Engineer: The target is a DUF2382 domain-containing protein from Paenibacillaceae: MLDIKLAKSKMENEEGMNHLWIQLLQDEKTQPQKSEIQIRLPKGIYRSNNLNGFVENEREHIVVDAPDQDVIVEIFTQDAIQCGEMTIVVSLLTAETTVSQEISIQIVEEDEMDRVEIDEQVVERIKELRNTAPPYDAGTDIISIRPRILEKRDNEFSYLEKKYRVDY

The starting minibinder is: RRFLRFLRRLDLRIEREDGNYIVDAYRVYSDGSVRFLRRFYFPADADLERELERIIRRLKRLFRYFLAQ

Where do they meet?

Analyst: The binder's first strand pairs with target V166 and Y168. Its helix runs from target F157, L160 and Y164, past acidic E110 and D114, to M17 and H19, while its N-terminal loop lies against target L51 and L129. All the complexes here are models, and the binding outcomes are predictions drawn from them, not measurements.

Engineer: The first step changes the binder's R to M at position 38, in the third strand, and F to W at position 66, in the helix. What happens?

Analyst: The design is predicted to bind more weakly, so the start remains the reference, the best design so far and the base for each new step. Binder R38 forms a salt bridge with target E110, and F66 sits among target M17, H19 and Y168. Lost charge or added bulk could matter, but the mutant cannot be placed reliably.

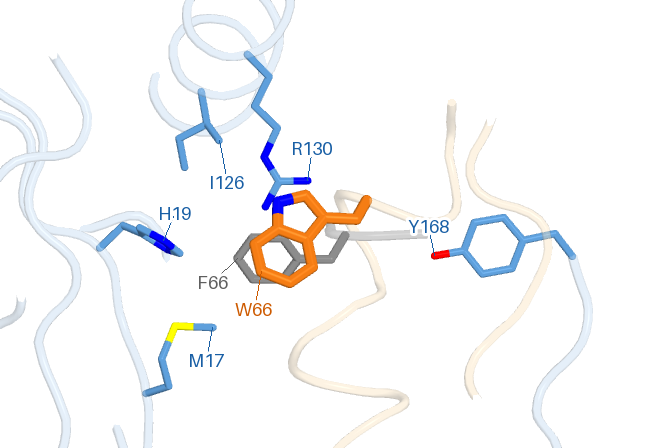
F to W at position 66, with the old side chain gray, the new one orange, and target M17, H19 and Y168 blue. In every panel, a dashed line is a polar contact in that particular model; only those that persist from model to model count as bonds in the text.

Engineer: What about L to T at position 10, in the first strand?

Analyst: That is predicted to bind more tightly and becomes the reference. Both residues pair through their backbone with target V166 and touch Y168. Threonine gives up packing against V166 but adds a hydrogen bond to Y168, which may explain the gain.

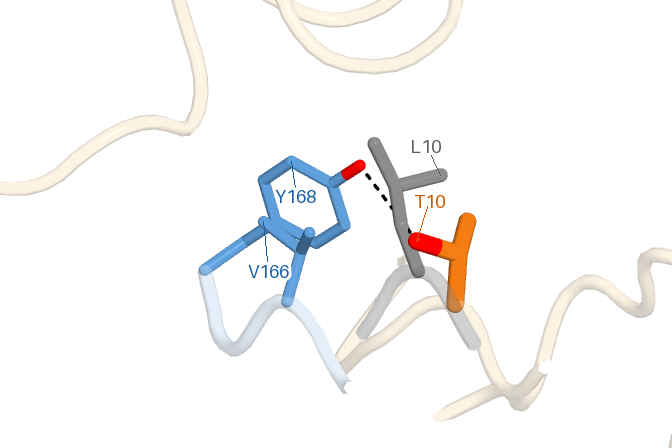
L to T at position 10, beside target V166 and Y168.

Engineer: And L to K at position 62, in the helix?

Analyst: It is predicted to bind more tightly, so K62 is carried forward. Leucine rests against target G16. Lysine keeps the backbone hydrogen bond to target K8, adds a salt bridge with E12 and bonds to the backbone of target E15. A polar side chain seems to suit this acidic stretch better.

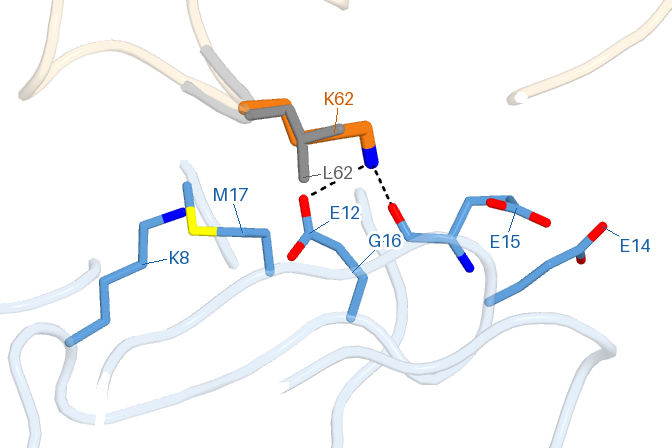
L to K at position 62, near target K8, E12, E15 and G16.

Engineer: What comes of R to M at position 2, in the N-terminal loop, with T to M at position 10?

Analyst: The pair is predicted to bind more weakly and is dropped. Position 2 loses its hydrogen bond to the backbone of target F54 and only grazes I145. Binder M10 keeps the strand pairing but has no hydroxyl to bond with target Y168. Either loss could be responsible.

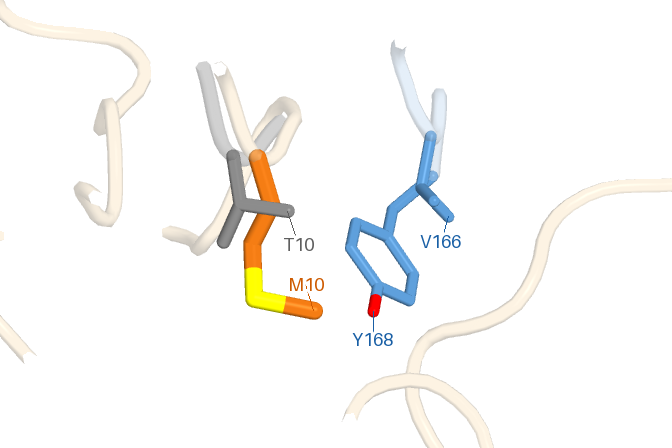
T to M at position 10, with target V166 and Y168.

Engineer: Suppose a step combines F to Y at position 3, R to S at position 9 and Y to M at position 65.

Analyst: The result is predicted to bind more tightly, and all three enter the reference. In the loop, the ring at position 3 moves from target I143 to Y136. In the strand, S9 still touches target R165 without bringing a like charge close. In the helix, M65 gives up a hydrogen bond to target H19 but fits among M17, H19, V123 and I126. Reduced repulsion is plausible, though no single mutation can take the credit.

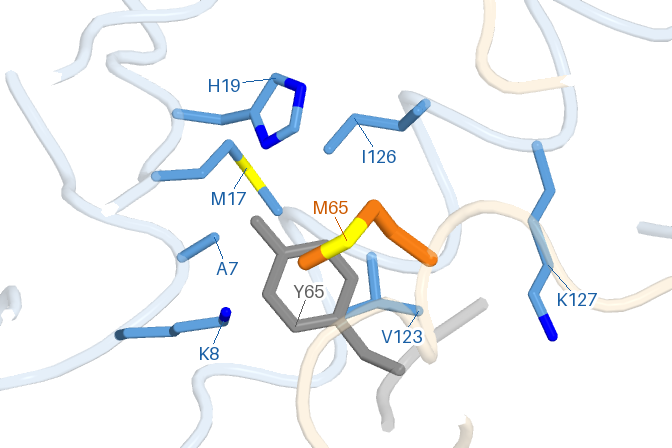
Y to M at position 65, among target M17, H19, V123 and I126.

Engineer: How about two loop mutations, R to N at position 2 and S to L at position 30?

Analyst: This design is predicted to bind more weakly, so the reference stands. Position 2 trades its hydrogen bond with the backbone of target F54 for one with N49. Binder S30 only brushes target Y136, whereas L30 leans on target R130. The contacts do not reveal which mutation is costly.

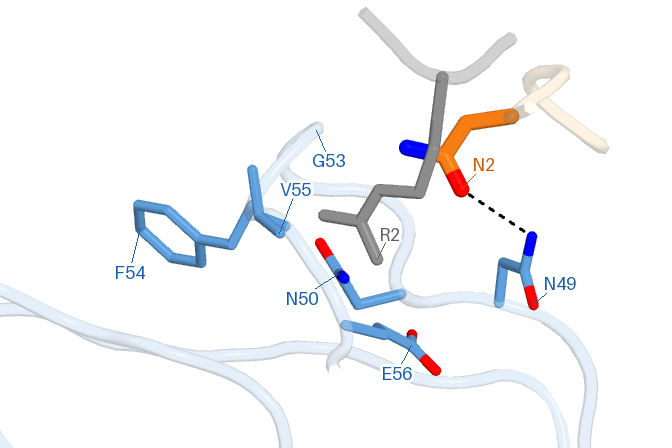
R to N at position 2, near target N49, F54 and V55.

Engineer: What does L to Q at position 12, in the first strand, do?

Analyst: It is predicted to bind far more weakly and is discarded. Both residues make only glancing contact with target E161 and Y164, so direct contacts explain little. Leucine may support the binder's own fold, which would fit the distant loss of salt bridges from binder R27 and R35 to target E15.

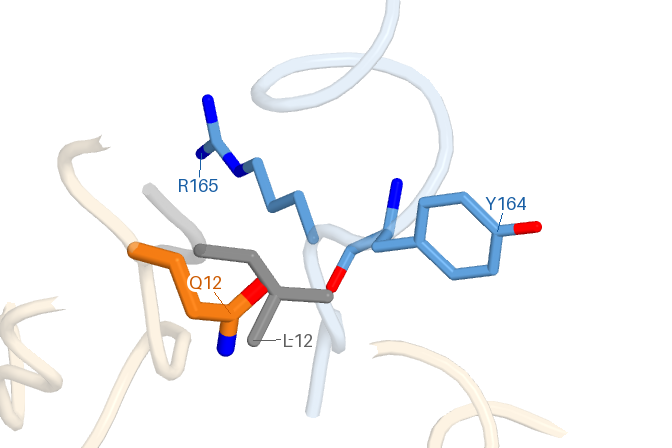
L to Q at position 12, near target Y164 and R165.

Engineer: And F to V at position 6, in the N-terminal loop?

Analyst: The valine version is predicted to bind far more weakly, so F6 stays. The ring spans target L51, L129, R130 and A133. Valine no longer reaches L51, and the binder shifts on the target, suggesting that the large side chain anchors this loop.

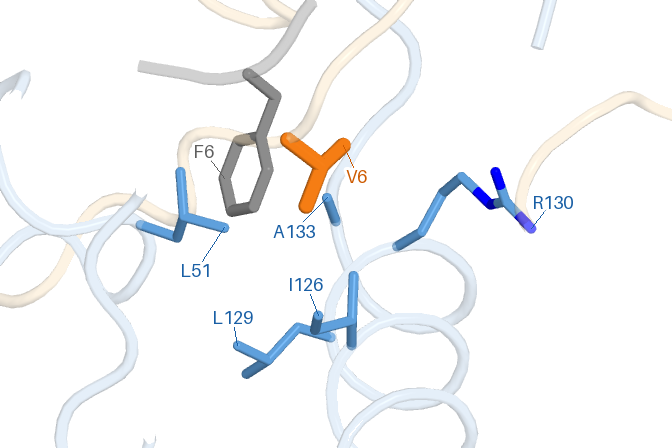
F to V at position 6, with target L51, L129, R130 and A133.

Engineer: What if F to V at position 6 comes with L to P at position 4 and E to D at position 15?

Analyst: That combination is predicted to bind more weakly than the reference and is set aside. Binder V6 touches only target L129 and R130, and the binder again settles differently. P4 meets target L129, T132 and A133, replacing a loosely engaged leucine, while binder D15 preserves the salt bridge with target R153. Given the previous step, valine is the likeliest cause.

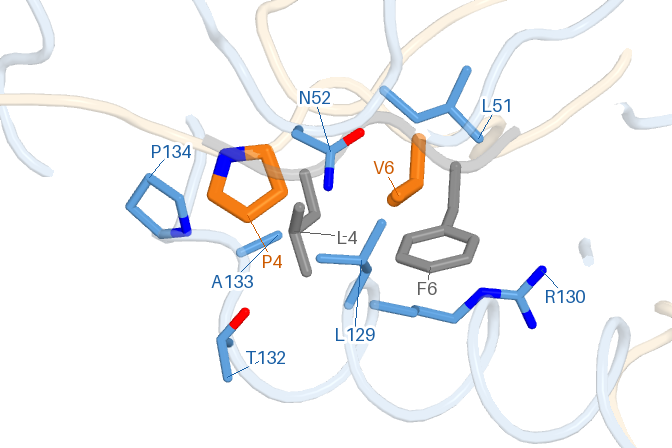
L to P at position 4 and F to V at position 6, with the old binder overlaid on the new pose, near target L51, L129, R130 and A133.

Engineer: How does I to A at position 56, in the helix, fare?

Analyst: With alanine, the design is predicted to bind more weakly, and I56 is retained. Isoleucine lies against target Y164 and V166, which alanine scarcely reaches. That probably leaves a hydrophobic patch poorly covered.

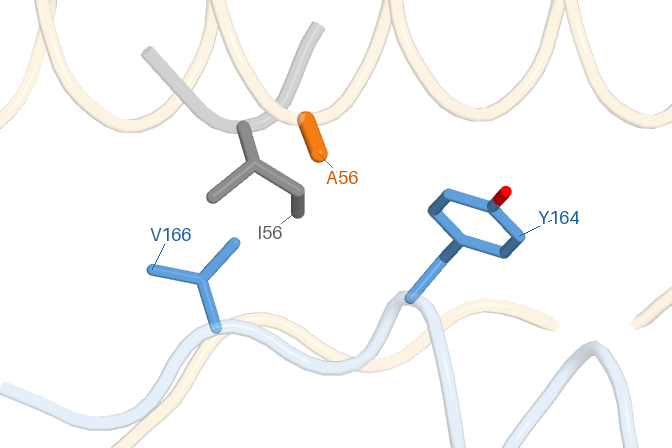
I to A at position 56, beside target Y164 and V166.

Engineer: What about L to I at position 7, just before the first strand?

Analyst: It is predicted to bind far more weakly, so L7 remains. Both isomers contact target Y168, which leaves the size of the effect unexplained. Isoleucine branches closer to the backbone and might disturb the loop's shape.

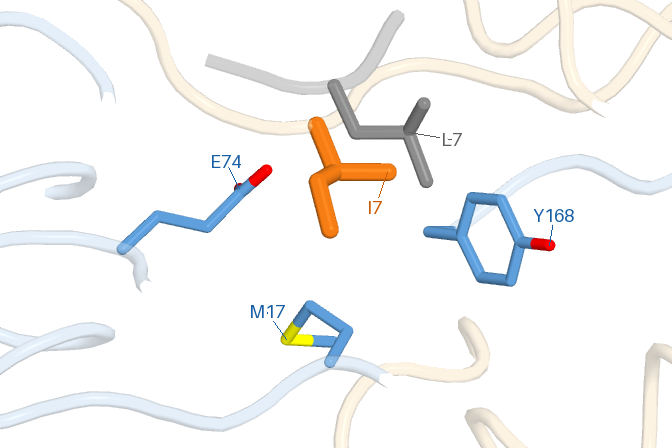
L to I at position 7, near target M17, E74 and Y168.

Engineer: And R to E at position 13, in the first strand?

Analyst: The charge-reversed design is predicted to bind more weakly and is not kept. Although close to positive target R153, arginine forms a salt bridge with E161 and hydrogen bonds to the backbone from I149 to E151. Glutamate pairs with target R148 instead, and binder I14 and E15 lose their bonds to R153. Disrupting that network apparently outweighs removing the repulsion.

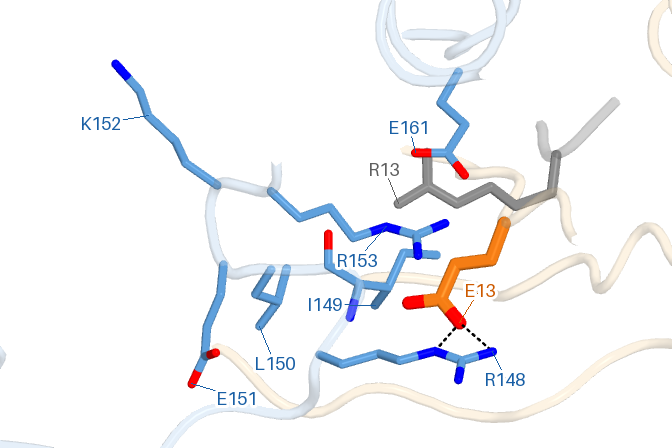
R to E at position 13, among target R148, I149, R153 and E161.

Engineer: What happens with R to N at position 2 and L to P at position 4 together?

Analyst: This pairing is predicted to bind more tightly and becomes the reference. Binder N2 keeps the hydrogen bond to the backbone of target F54, and P4 settles against target L51, which leucine only skims. Between them, Y3 gains contact with target D137 and D141 and a hydrogen bond to T140. Proline may stiffen the loop helpfully, but neither mutation is isolated. Each also appears in an earlier losing combination, so a group's outcome need not hold for its members.

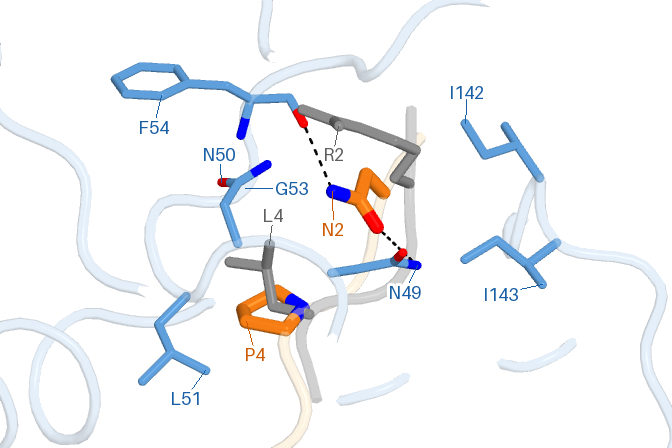
R to N at position 2 and L to P at position 4, near target N49, L51 and F54.

Engineer: How about S to L at position 9, in the first strand?

Analyst: The leucine variant is predicted to bind more weakly, leaving S9 in place. Either residue touches target R165, but binder Y3 loses its hydrogen bond to target T140, and binder R16 its salt bridge with target E156. Being uncharged seems insufficient here; small size or polarity may matter too.

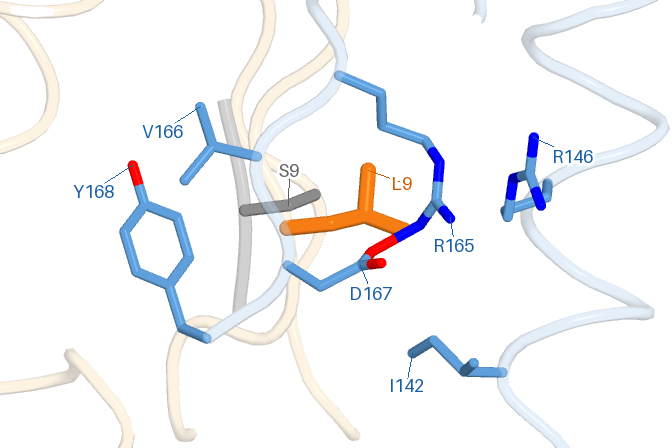
S to L at position 9, near target R165 and D167.

Engineer: Take R to H at position 13, R to M at position 16 and F to W at position 63. What follows?

Analyst: The design is predicted to bind more weakly, and none is adopted. In the strand, H13 replaces the salt bridge to target E161 with a hydrogen bond, and M16 still meets target F157 but loses the bridge to E156. In the helix, W63 contacts target M17 and Y168 as phenylalanine does. The lost charge pairs are plausible causes, though the effects cannot be separated.

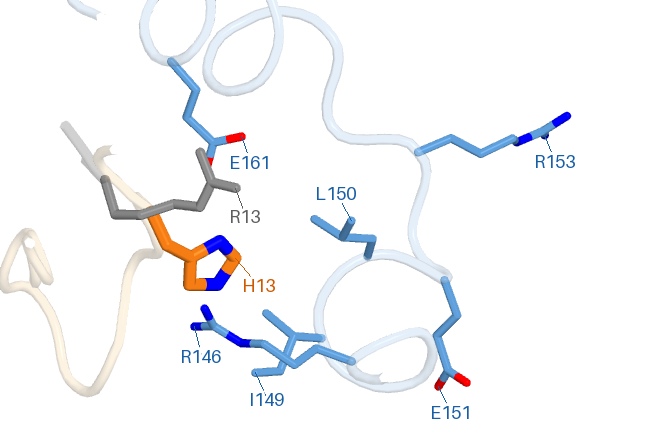
R to H at position 13, with target I149, L150, R153 and E161.

Engineer: And G to Q at position 32, in the third strand?

Analyst: It is predicted to bind about as tightly, so the reference is unchanged. Both residues sit at the fringe of target R148 and I149, and the added side chain appears to find no partner.

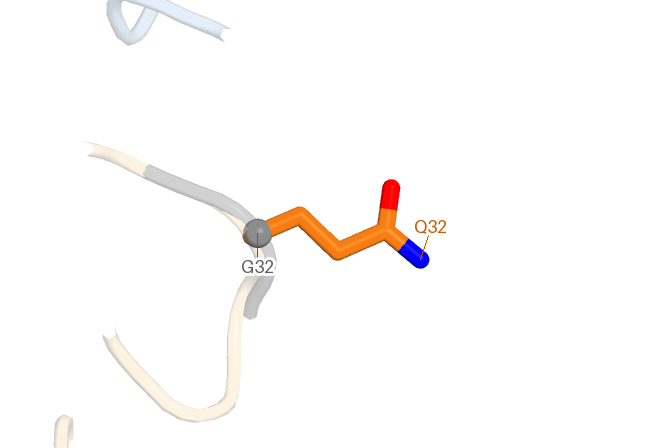
G to Q at position 32, with no target residue close enough to be drawn.

Engineer: What does K to S at position 62, in the helix, do?

Analyst: Predicted binding is about the same, and K62 stays. Serine replaces the salt bridge to target E12 with a hydrogen bond and makes a backbone hydrogen bond to K8. This suggests that a polar contact is enough, without a positive charge.

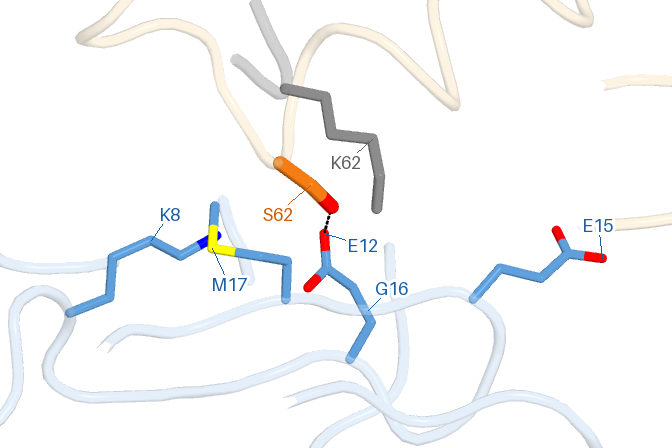
K to S at position 62, near target K8, E12 and E15.

Engineer: What about R to L at position 5, L to S at position 12 and K to R at position 62?

Analyst: Together they give a design predicted to bind more weakly, so the reference holds. Loop position 5 hardly engages target L51 either way. Binder R62 keeps the salt bridge with target E12 and adds a bond to the backbone of target E15. S12, like leucine, has little target contact, but the earlier glutamine result makes losing L12 the leading suspect.

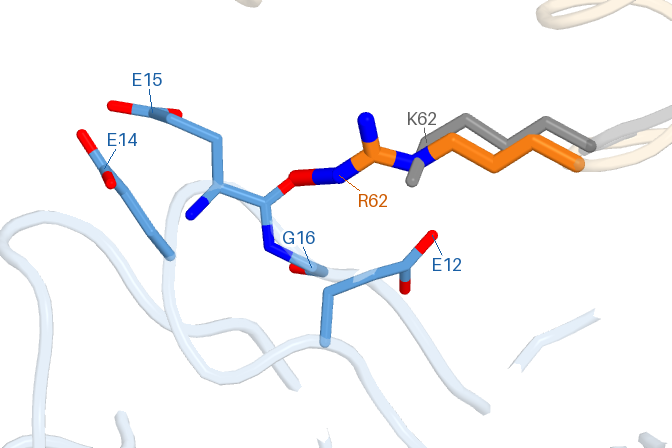
K to R at position 62, near target E12 and E15.

Engineer: Which design is best overall?

Analyst: The one carrying N2, Y3, P4, S9, T10, K62 and M65. It is predicted to bind far more tightly than the start, with a confidently modelled interface. Its sequence is: RNYPRFLRSTDLRIEREDGNYIVDAYRVYSDGSVRFLRRFYFPADADLERELERIIRRLKRKFRMFLAQ

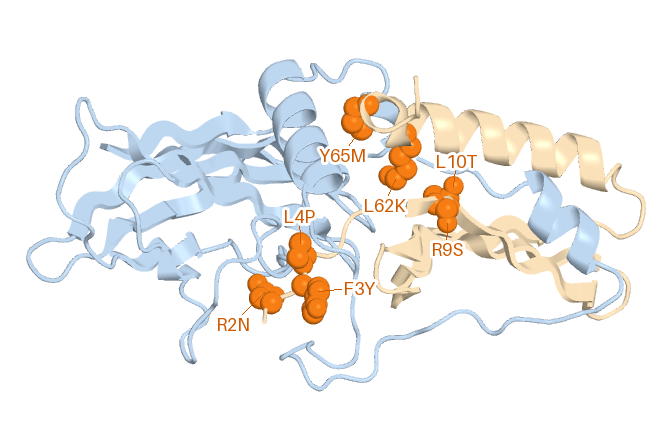
The whole final complex, with the target pale blue, the binder pale orange and side chains that differ from the start as orange spheres.

Engineer: So what does this target want from a binder?

Analyst: The predictions favor a strand paired with target V166 and Y168, with threonine at binder position 10 to hydrogen bond to Y168 and arginine at 13 to reach target E161. They favor a large ring at binder position 6, leucine at 7 and 12, a substantial hydrophobic side chain at 56, and a polar one at 62 facing target E12. Binder F63 and F66 cover target M17 and Y168. Binder Y3, S9 and M65 are supported only as a group, as are N2 and P4.

They argue against shrinking binder positions 6 or 56, reversing the charge at 13, or placing leucine at 9. They also warn against isoleucine at 7 and a polar residue at 12, mutations that look harmless from their direct contacts alone.